User: Which surface of the target, a DUF4442 domain-containing protein from Alphaproteobacteria, does this 66-residue minibinder cover?

Target: MSIYKMIRDHMDKSVPFAKVTGVELVEVSPQRGVAALKKRPEVENHIQTMHAGAMFTLGEAASGAALGGVLGDQLLAARPVAADASIKYLKTGKTDLTATAVANRDAEAIRQELADVGKVVFDINVAIADAEGVTVAEMVVNWHVKKTG

Starting binder: SRKMTDAEEASLYAILAEQRALKERKKEALRRAGKGSAALDEVEEDFEFALTMIEGELEMRRRQKQ

The two are predicted to dock like this:
Amino acid sequence: MSIYKMIRDHMDKSVPFAKVTGVELVEVSPQRGVAALKKRPEVENHIQTMHAGAMFTLGEAASGAALGGVLGDQLLAARPVAADASIKYLKTGKTDLTATAVANRDAEAIRQELADVGKVVFDINVAIADAEGVTVAEMVVNWHVKKTG
Amino acid sequence: SRKMTDAEEASLYAILAEQRALKERKKEALRRAGKGSAALDEVEEDFEFALTMIEGELEMRRRQKQ
């Protein structure tokens, strides 16, 4: 289904803050989302490493991509809300960064519960890694999703 | 990247119409039950994400054709 590509393209083009920061969505798939942020002065702190806020924005975008991948077609008749998010800053971001987000529950089970119950709650776990593959930050985003109908 | 096809566009218009109709039916049910503007606003908020996403994709398609 091309819905995953449509979701990626829509989110990449229509989220003004992500465009300002330079976050790009790389992948939307049934269980995961990937976003990237190139290192440049506008997203750096005073010691020229990646700004903590930019890392959060990157992780949040990856989480939204993963949410879209999990929900697929159901996204077009759903109301998703990020109820809570936490981040741990583990190391300084010295390179371009990639955020990989994965749902903590099986996507098919999430979709089934949303269809059967009309609502579902789950976490998306995010790892933010540098160009060497070292994790520099971790996030958890708690999603509450309800059907529109 | 990939441009929306005529079939995908038609499908999005159908989903849009369905979501709009469902929203209006829910609002009308609340009006018949005597509910005030707060309840009607809540229904609007419940559909805002889905409608905004669909409308945005169709708007981008329209611009591509111009």

Advisor: The site spans the target's N-terminal helical stretch, a segment where a later helix gives way to a strand, and the C-terminal tail. All structures and binding effects here are computed, and none has been tested experimentally. Each variant carries swaps in the binder and is compared with the reference, the best design so far.

User: Is the R2E, D46N variant a stronger binder?

Advisor: Yes, it is predicted to be far stronger. The start has no reliable placement on the target. Now E2, in a binder loop, rests against target K5, and N46, in the second helix, hydrogen-bonds to target R79 and K146. Removing a positive charge near K5 may help, but neither swap is isolated. This becomes the reference.

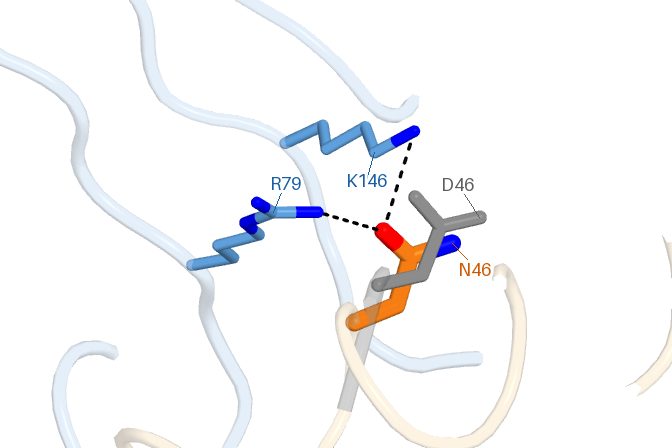
D46N beside target R79 and K146, with the old side chain gray, the new one orange and target residues blue. Each close-up shows one of several predicted models, with close polar atoms joined by dashes; the text follows the consensus of the predictions, so the two can differ.

User: Tell me whether F47V gains or loses affinity.

Advisor: It loses much of its predicted affinity. F47, on the second helix, lies against target T148, and with valine no dependable pose emerges. Valine is probably too short to replace the ring.

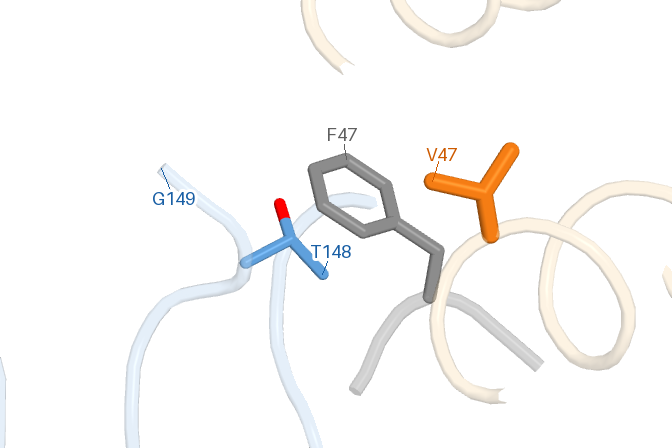
F47V laid onto the reference pose, near target T148 and G149.

User: Would K26T be a step backward?

Advisor: Yes, modelled binding worsens sharply. K26 reaches from the first helix to target G149, whereas the threonine variant has no settled placement. Lysine's length, or its charge near the chain's end, may matter.

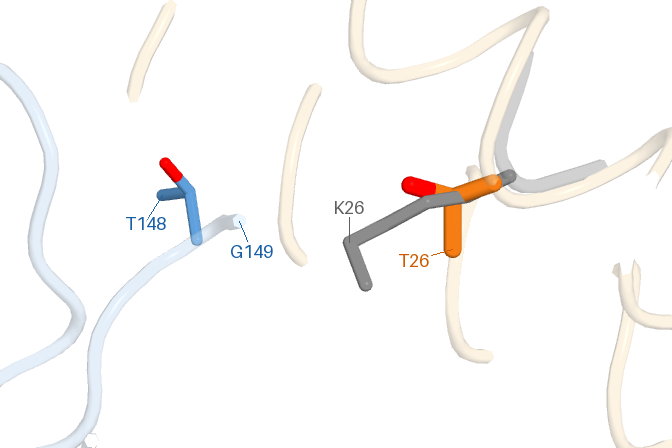
K26T overlaid on the reference pose, with target T148 and G149.

User: Up, down, or flat: how does E57Y with M60K affect binding?

Advisor: Down, in the prediction. Late in the second helix, Y57 gives up glutamate's salt bridge to target K5, keeps contact with M6 and D9, and adds M1. K60 trades methionine's packing against target D9 and K13 for a salt bridge to D9. Either swap could be responsible.

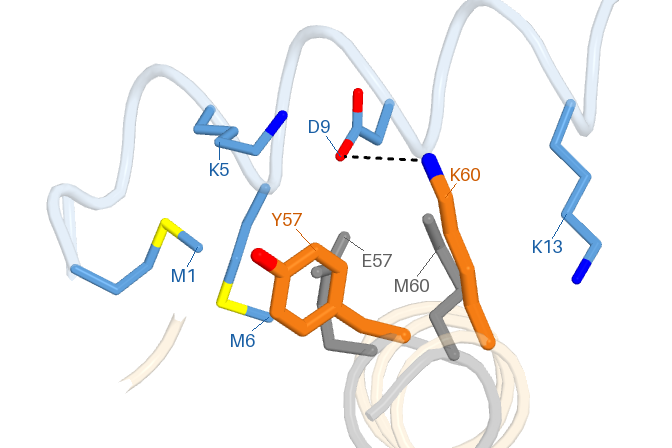
E57Y and M60K with target M1, K5, M6, D9 and K13.

User: Will E2R with E8D let the binder engage more strongly?

Advisor: No, it is expected to engage less strongly. R2 only grazes target S2 and K5, where glutamate sits against K5. In the first helix, D8 loses glutamate's packing and backbone hydrogen bond with target M1. Binder L12 picks up that methionine as binder M4 leaves it. Charge repulsion and shorter reach are both plausible causes.

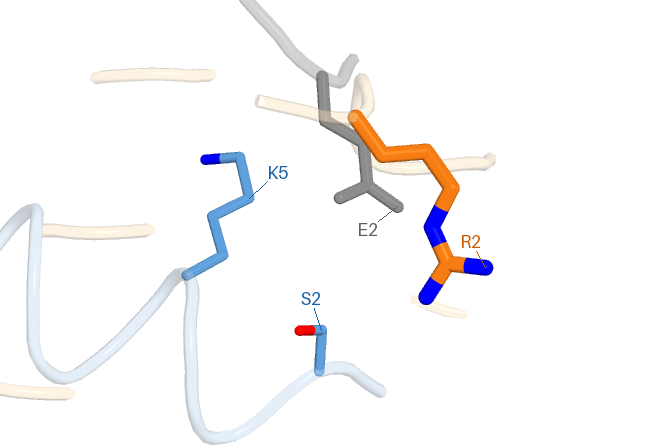
E2R beside target S2 and K5.

User: Is the E57F variant a stronger binder?

Advisor: Yes, far stronger by prediction. E57 forms a salt bridge with target K5 but sits near the like-charged D9. F57 instead nestles among target I3, M6, I7, H10 and L76, and binder M53 gains target M11 and L76. Binder M4 shifts from target M1 to M6, while binder E8 and L12 lose target M1 and M6, respectively. Burying a ring in this largely nonpolar patch apparently outweighs the salt bridge. The reference now carries R2E, D46N and E57F.

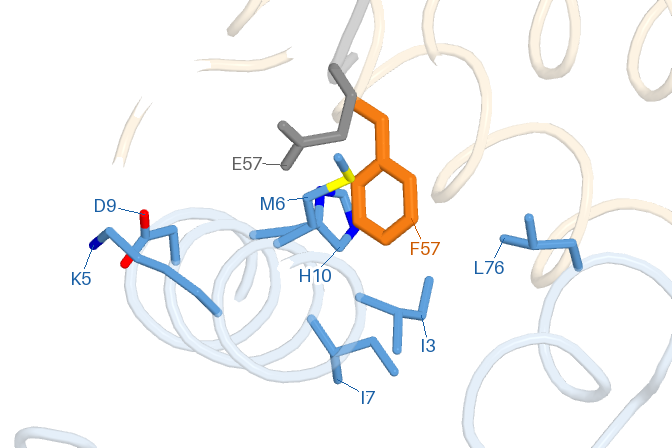
E57F among target I3, K5, M6, I7, D9, H10 and L76.

User: Does K26Y with F57W gain or lose affinity?

Advisor: It loses predicted affinity heavily. The reference holds target G149 through K26 and the nonpolar patch through F57, but this variant cannot be placed reliably. Tryptophan may be too bulky, though losing the lysine could suffice.

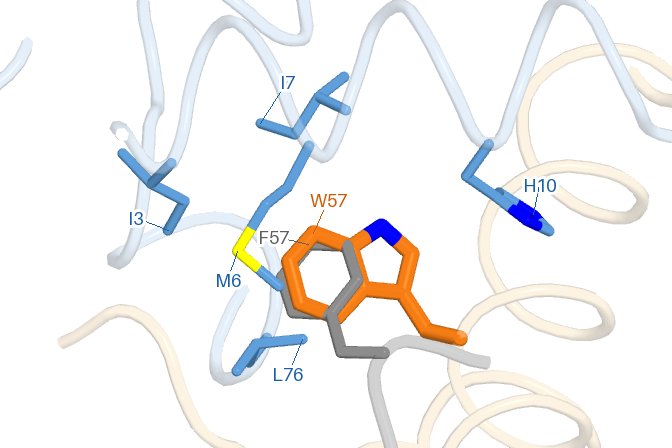
F57W with target I3, M6, I7, H10 and L76.

User: Would F57N set this binder back?

Advisor: Yes, computed binding is far worse. Of the ring's partners, asparagine keeps only target M6. Binder M4 and M60 lose that residue and binder M53 moves from target M11 to I7, though binder E8 regains target M1. A small polar side chain likely leaves the patch poorly filled.

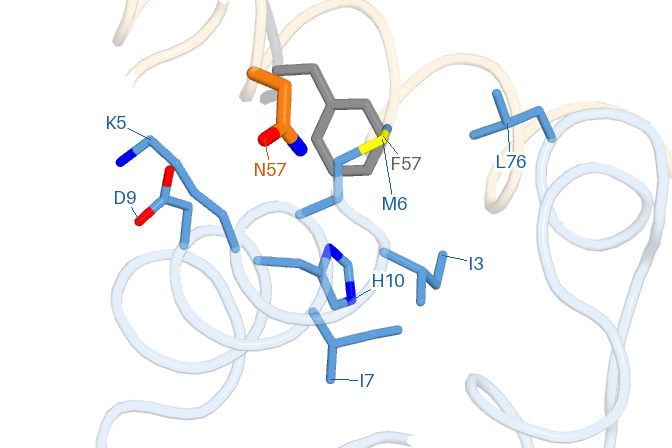
F57N with target I3, K5, M6, I7, D9, H10 and L76.

User: Up, down, or flat for F57Y?

Advisor: Far down, as modelled. Tyrosine retains target M6, I7, H10 and L76 but misses I3. Binder M53 also loses target M11 and L75, and binder M4 loses target M6. The only addition is a hydroxyl, which suggests little tolerance for extra length or polarity here.

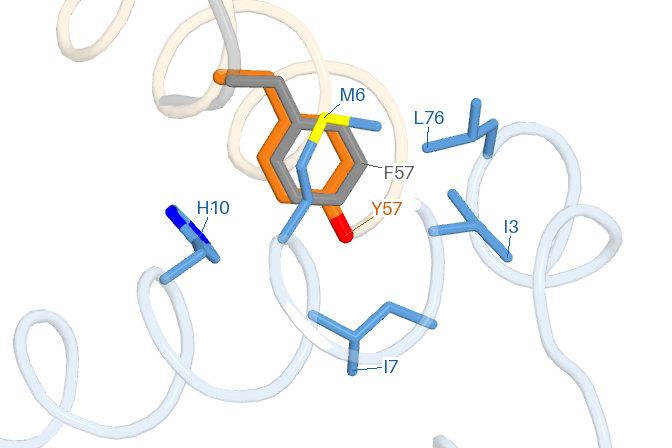
F57Y against target I3, M6, I7, H10 and L76.

User: Will E45K with R63I make the binder engage more strongly?

Advisor: No, predicted strength is about the same, so the reference stands. On the second helix, K45 still leans on target R79 but loses glutamate's salt bridge. Binder E42 forms one with R79 instead, perhaps compensating. Binder M53 loses target M11, and position 63 makes no lasting target contact either way.

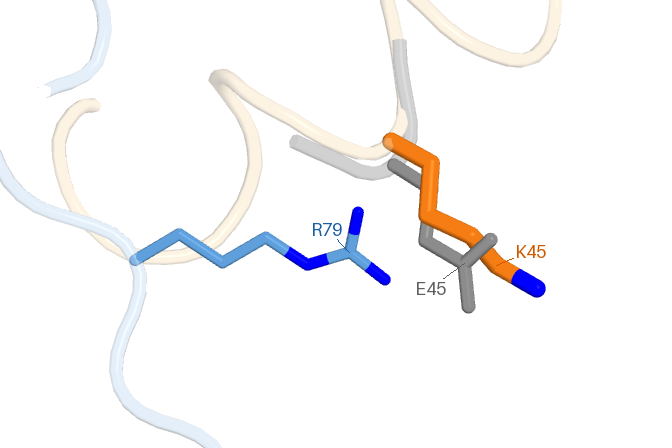
E45K next to target R79.

User: Is the T52L, I54F variant a stronger binder?

Advisor: No, it is predicted to be far weaker, with no trustworthy pose. In the reference's second helix, T52 just brushes target H10 and I54 sits against target L76. A ring at 54 might crowd that contact, but the swaps cannot be separated.

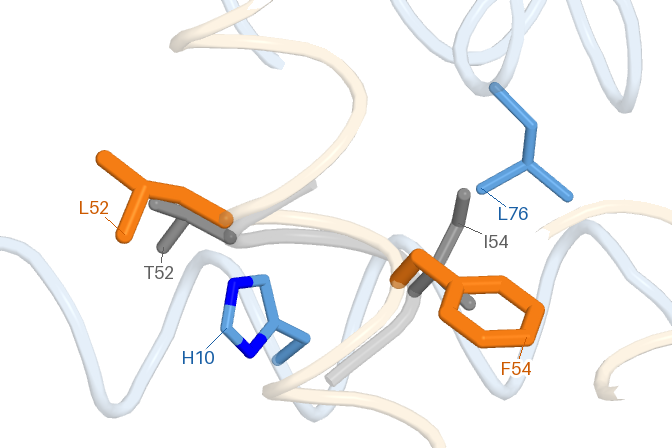
I54F and T52L with target H10 and L76.

User: Tell me whether E8K with F49Y gains or loses affinity.

Advisor: It loses affinity in the model. Position 8 still touches target M6, and position 49, on the second helix, still touches target L75 and P80, so their own contacts don't explain it. Binder M53 does lose target M11 and L75, possibly through a small shift.

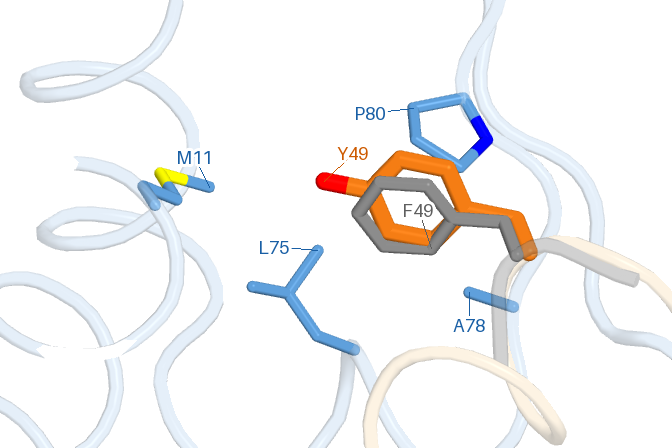
F49Y near target M11, L75, A78 and P80.

User: Would A50F be a step backward?

Advisor: Yes, a large predicted one. A50, on the second helix, tucks against target L76, and the phenylalanine variant finds no convincing placement. There is probably no room for a ring.

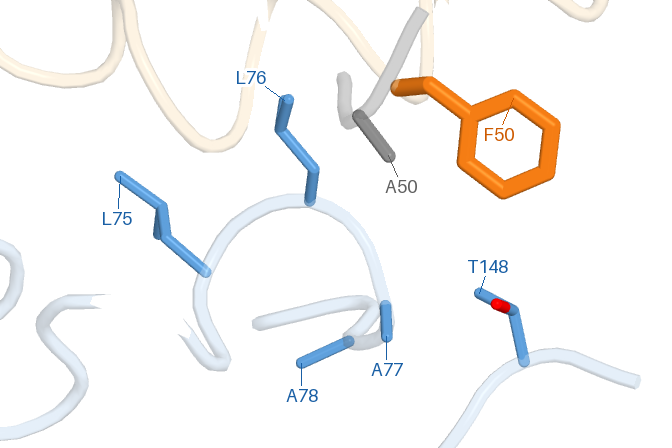
A50F with target L75, L76, A77, A78 and T148.

User: Up, down, or flat: what does Q19P with G56H do?

Advisor: Steeply down in the prediction, with the pose left uncertain. Binder Q19 touches target A77 and hydrogen-bonds to T148, while binder G56 skims target H10. Proline cannot make that bond and may kink the first helix, and histidine may crowd the second helix's contact. Either could contribute.

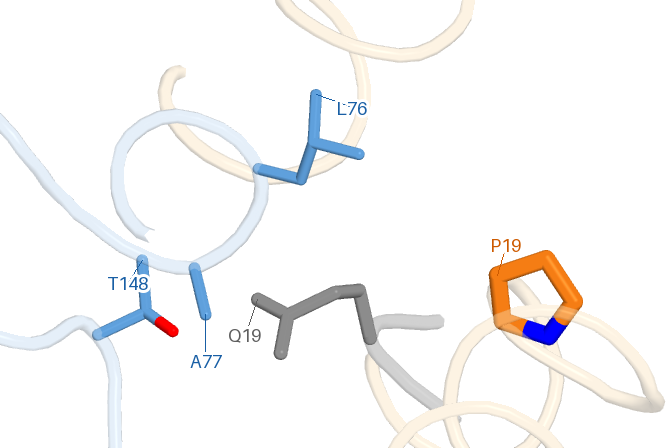
Q19P laid onto the reference pose, beside target L76, A77 and T148.

User: Will F47W with A50T let the binder engage more strongly?

Advisor: No, less strongly, as computed. W47 keeps target T148 and adds G149, while T50 keeps target L76 and adds a hydrogen bond to the A78 backbone. However, binder L22 and K26 both lose target G149, so the added contacts may come at the cost of better ones.

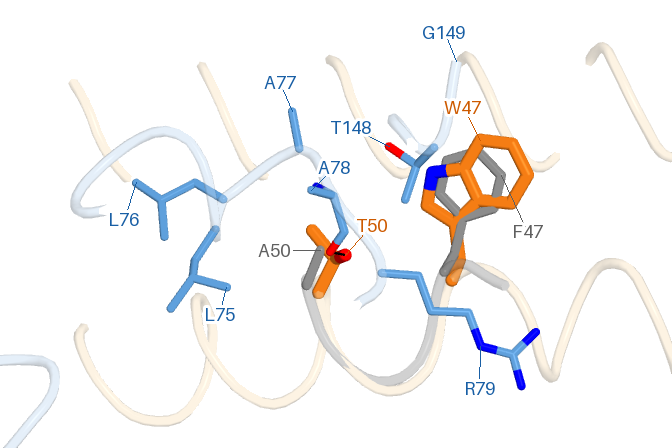
A50T and F47W with target L75, L76, A77, A78, R79, T148 and G149.

User: Is the E2L, K26Y variant a stronger binder?

Advisor: No, it is expected to be much weaker and lacks a reliable pose. In the reference, E2 scarcely meets target K5, while K26 rests on target G149. Every variant replacing K26 loses its pose, which points toward that swap without clearing E2L.

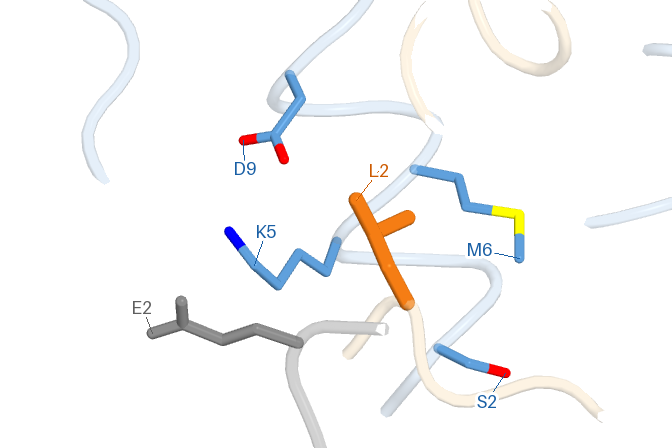
E2L overlaid on the reference pose, near target S2, K5, M6 and D9.

User: Which design comes out best overall?

Advisor: The one carrying R2E, D46N and E57F, which has a confidently modelled interface and is predicted to bind far better than the start.

Its sequence: SEKMTDAEEASLYAILAEQRALKERKKEALRRAGKGSAALDEVEENFEFALTMIEGFLEMRRRQKQ

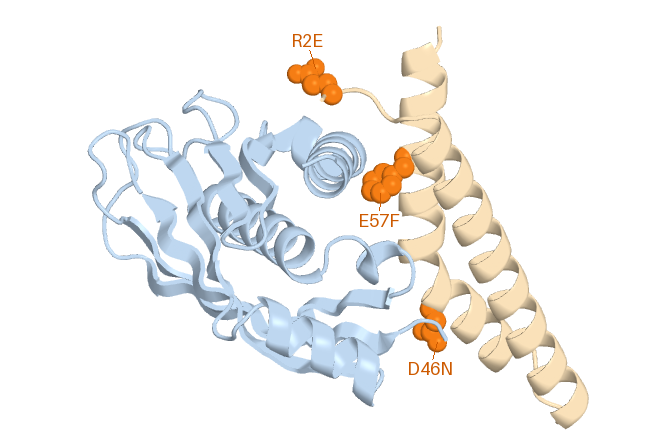
The whole complex, with the target pale blue, the binder pale orange and side chains that differ from the start as orange spheres.

User: What does this target want from a binder?

Advisor: The predictions favor a closely fitted nonpolar core. Phenylalanine at binder position 57 fills the patch of target I3, M6, I7, H10 and L76, supported by binder M53. Binder I15, I54 and a small A50 surround target L76, and binder F49 covers target L75 and P80.

At the target's tail, they favor binder Q19 as a hydrogen-bond partner and F47 as a ring against T148, with binder L22 and the long K26 against G149. Polar side chains suit the edges: binder N46 and a nearby glutamate at target R79, and probably glutamate rather than arginine at binder position 2.

They argue against polar groups at 57, even a hydroxyl, against a bulky residue at 50, and against shrinking F47 or replacing K26. Proline at 19 and larger rings at 47, 54 or 57 also look unfavorable, though that evidence comes only from paired swaps.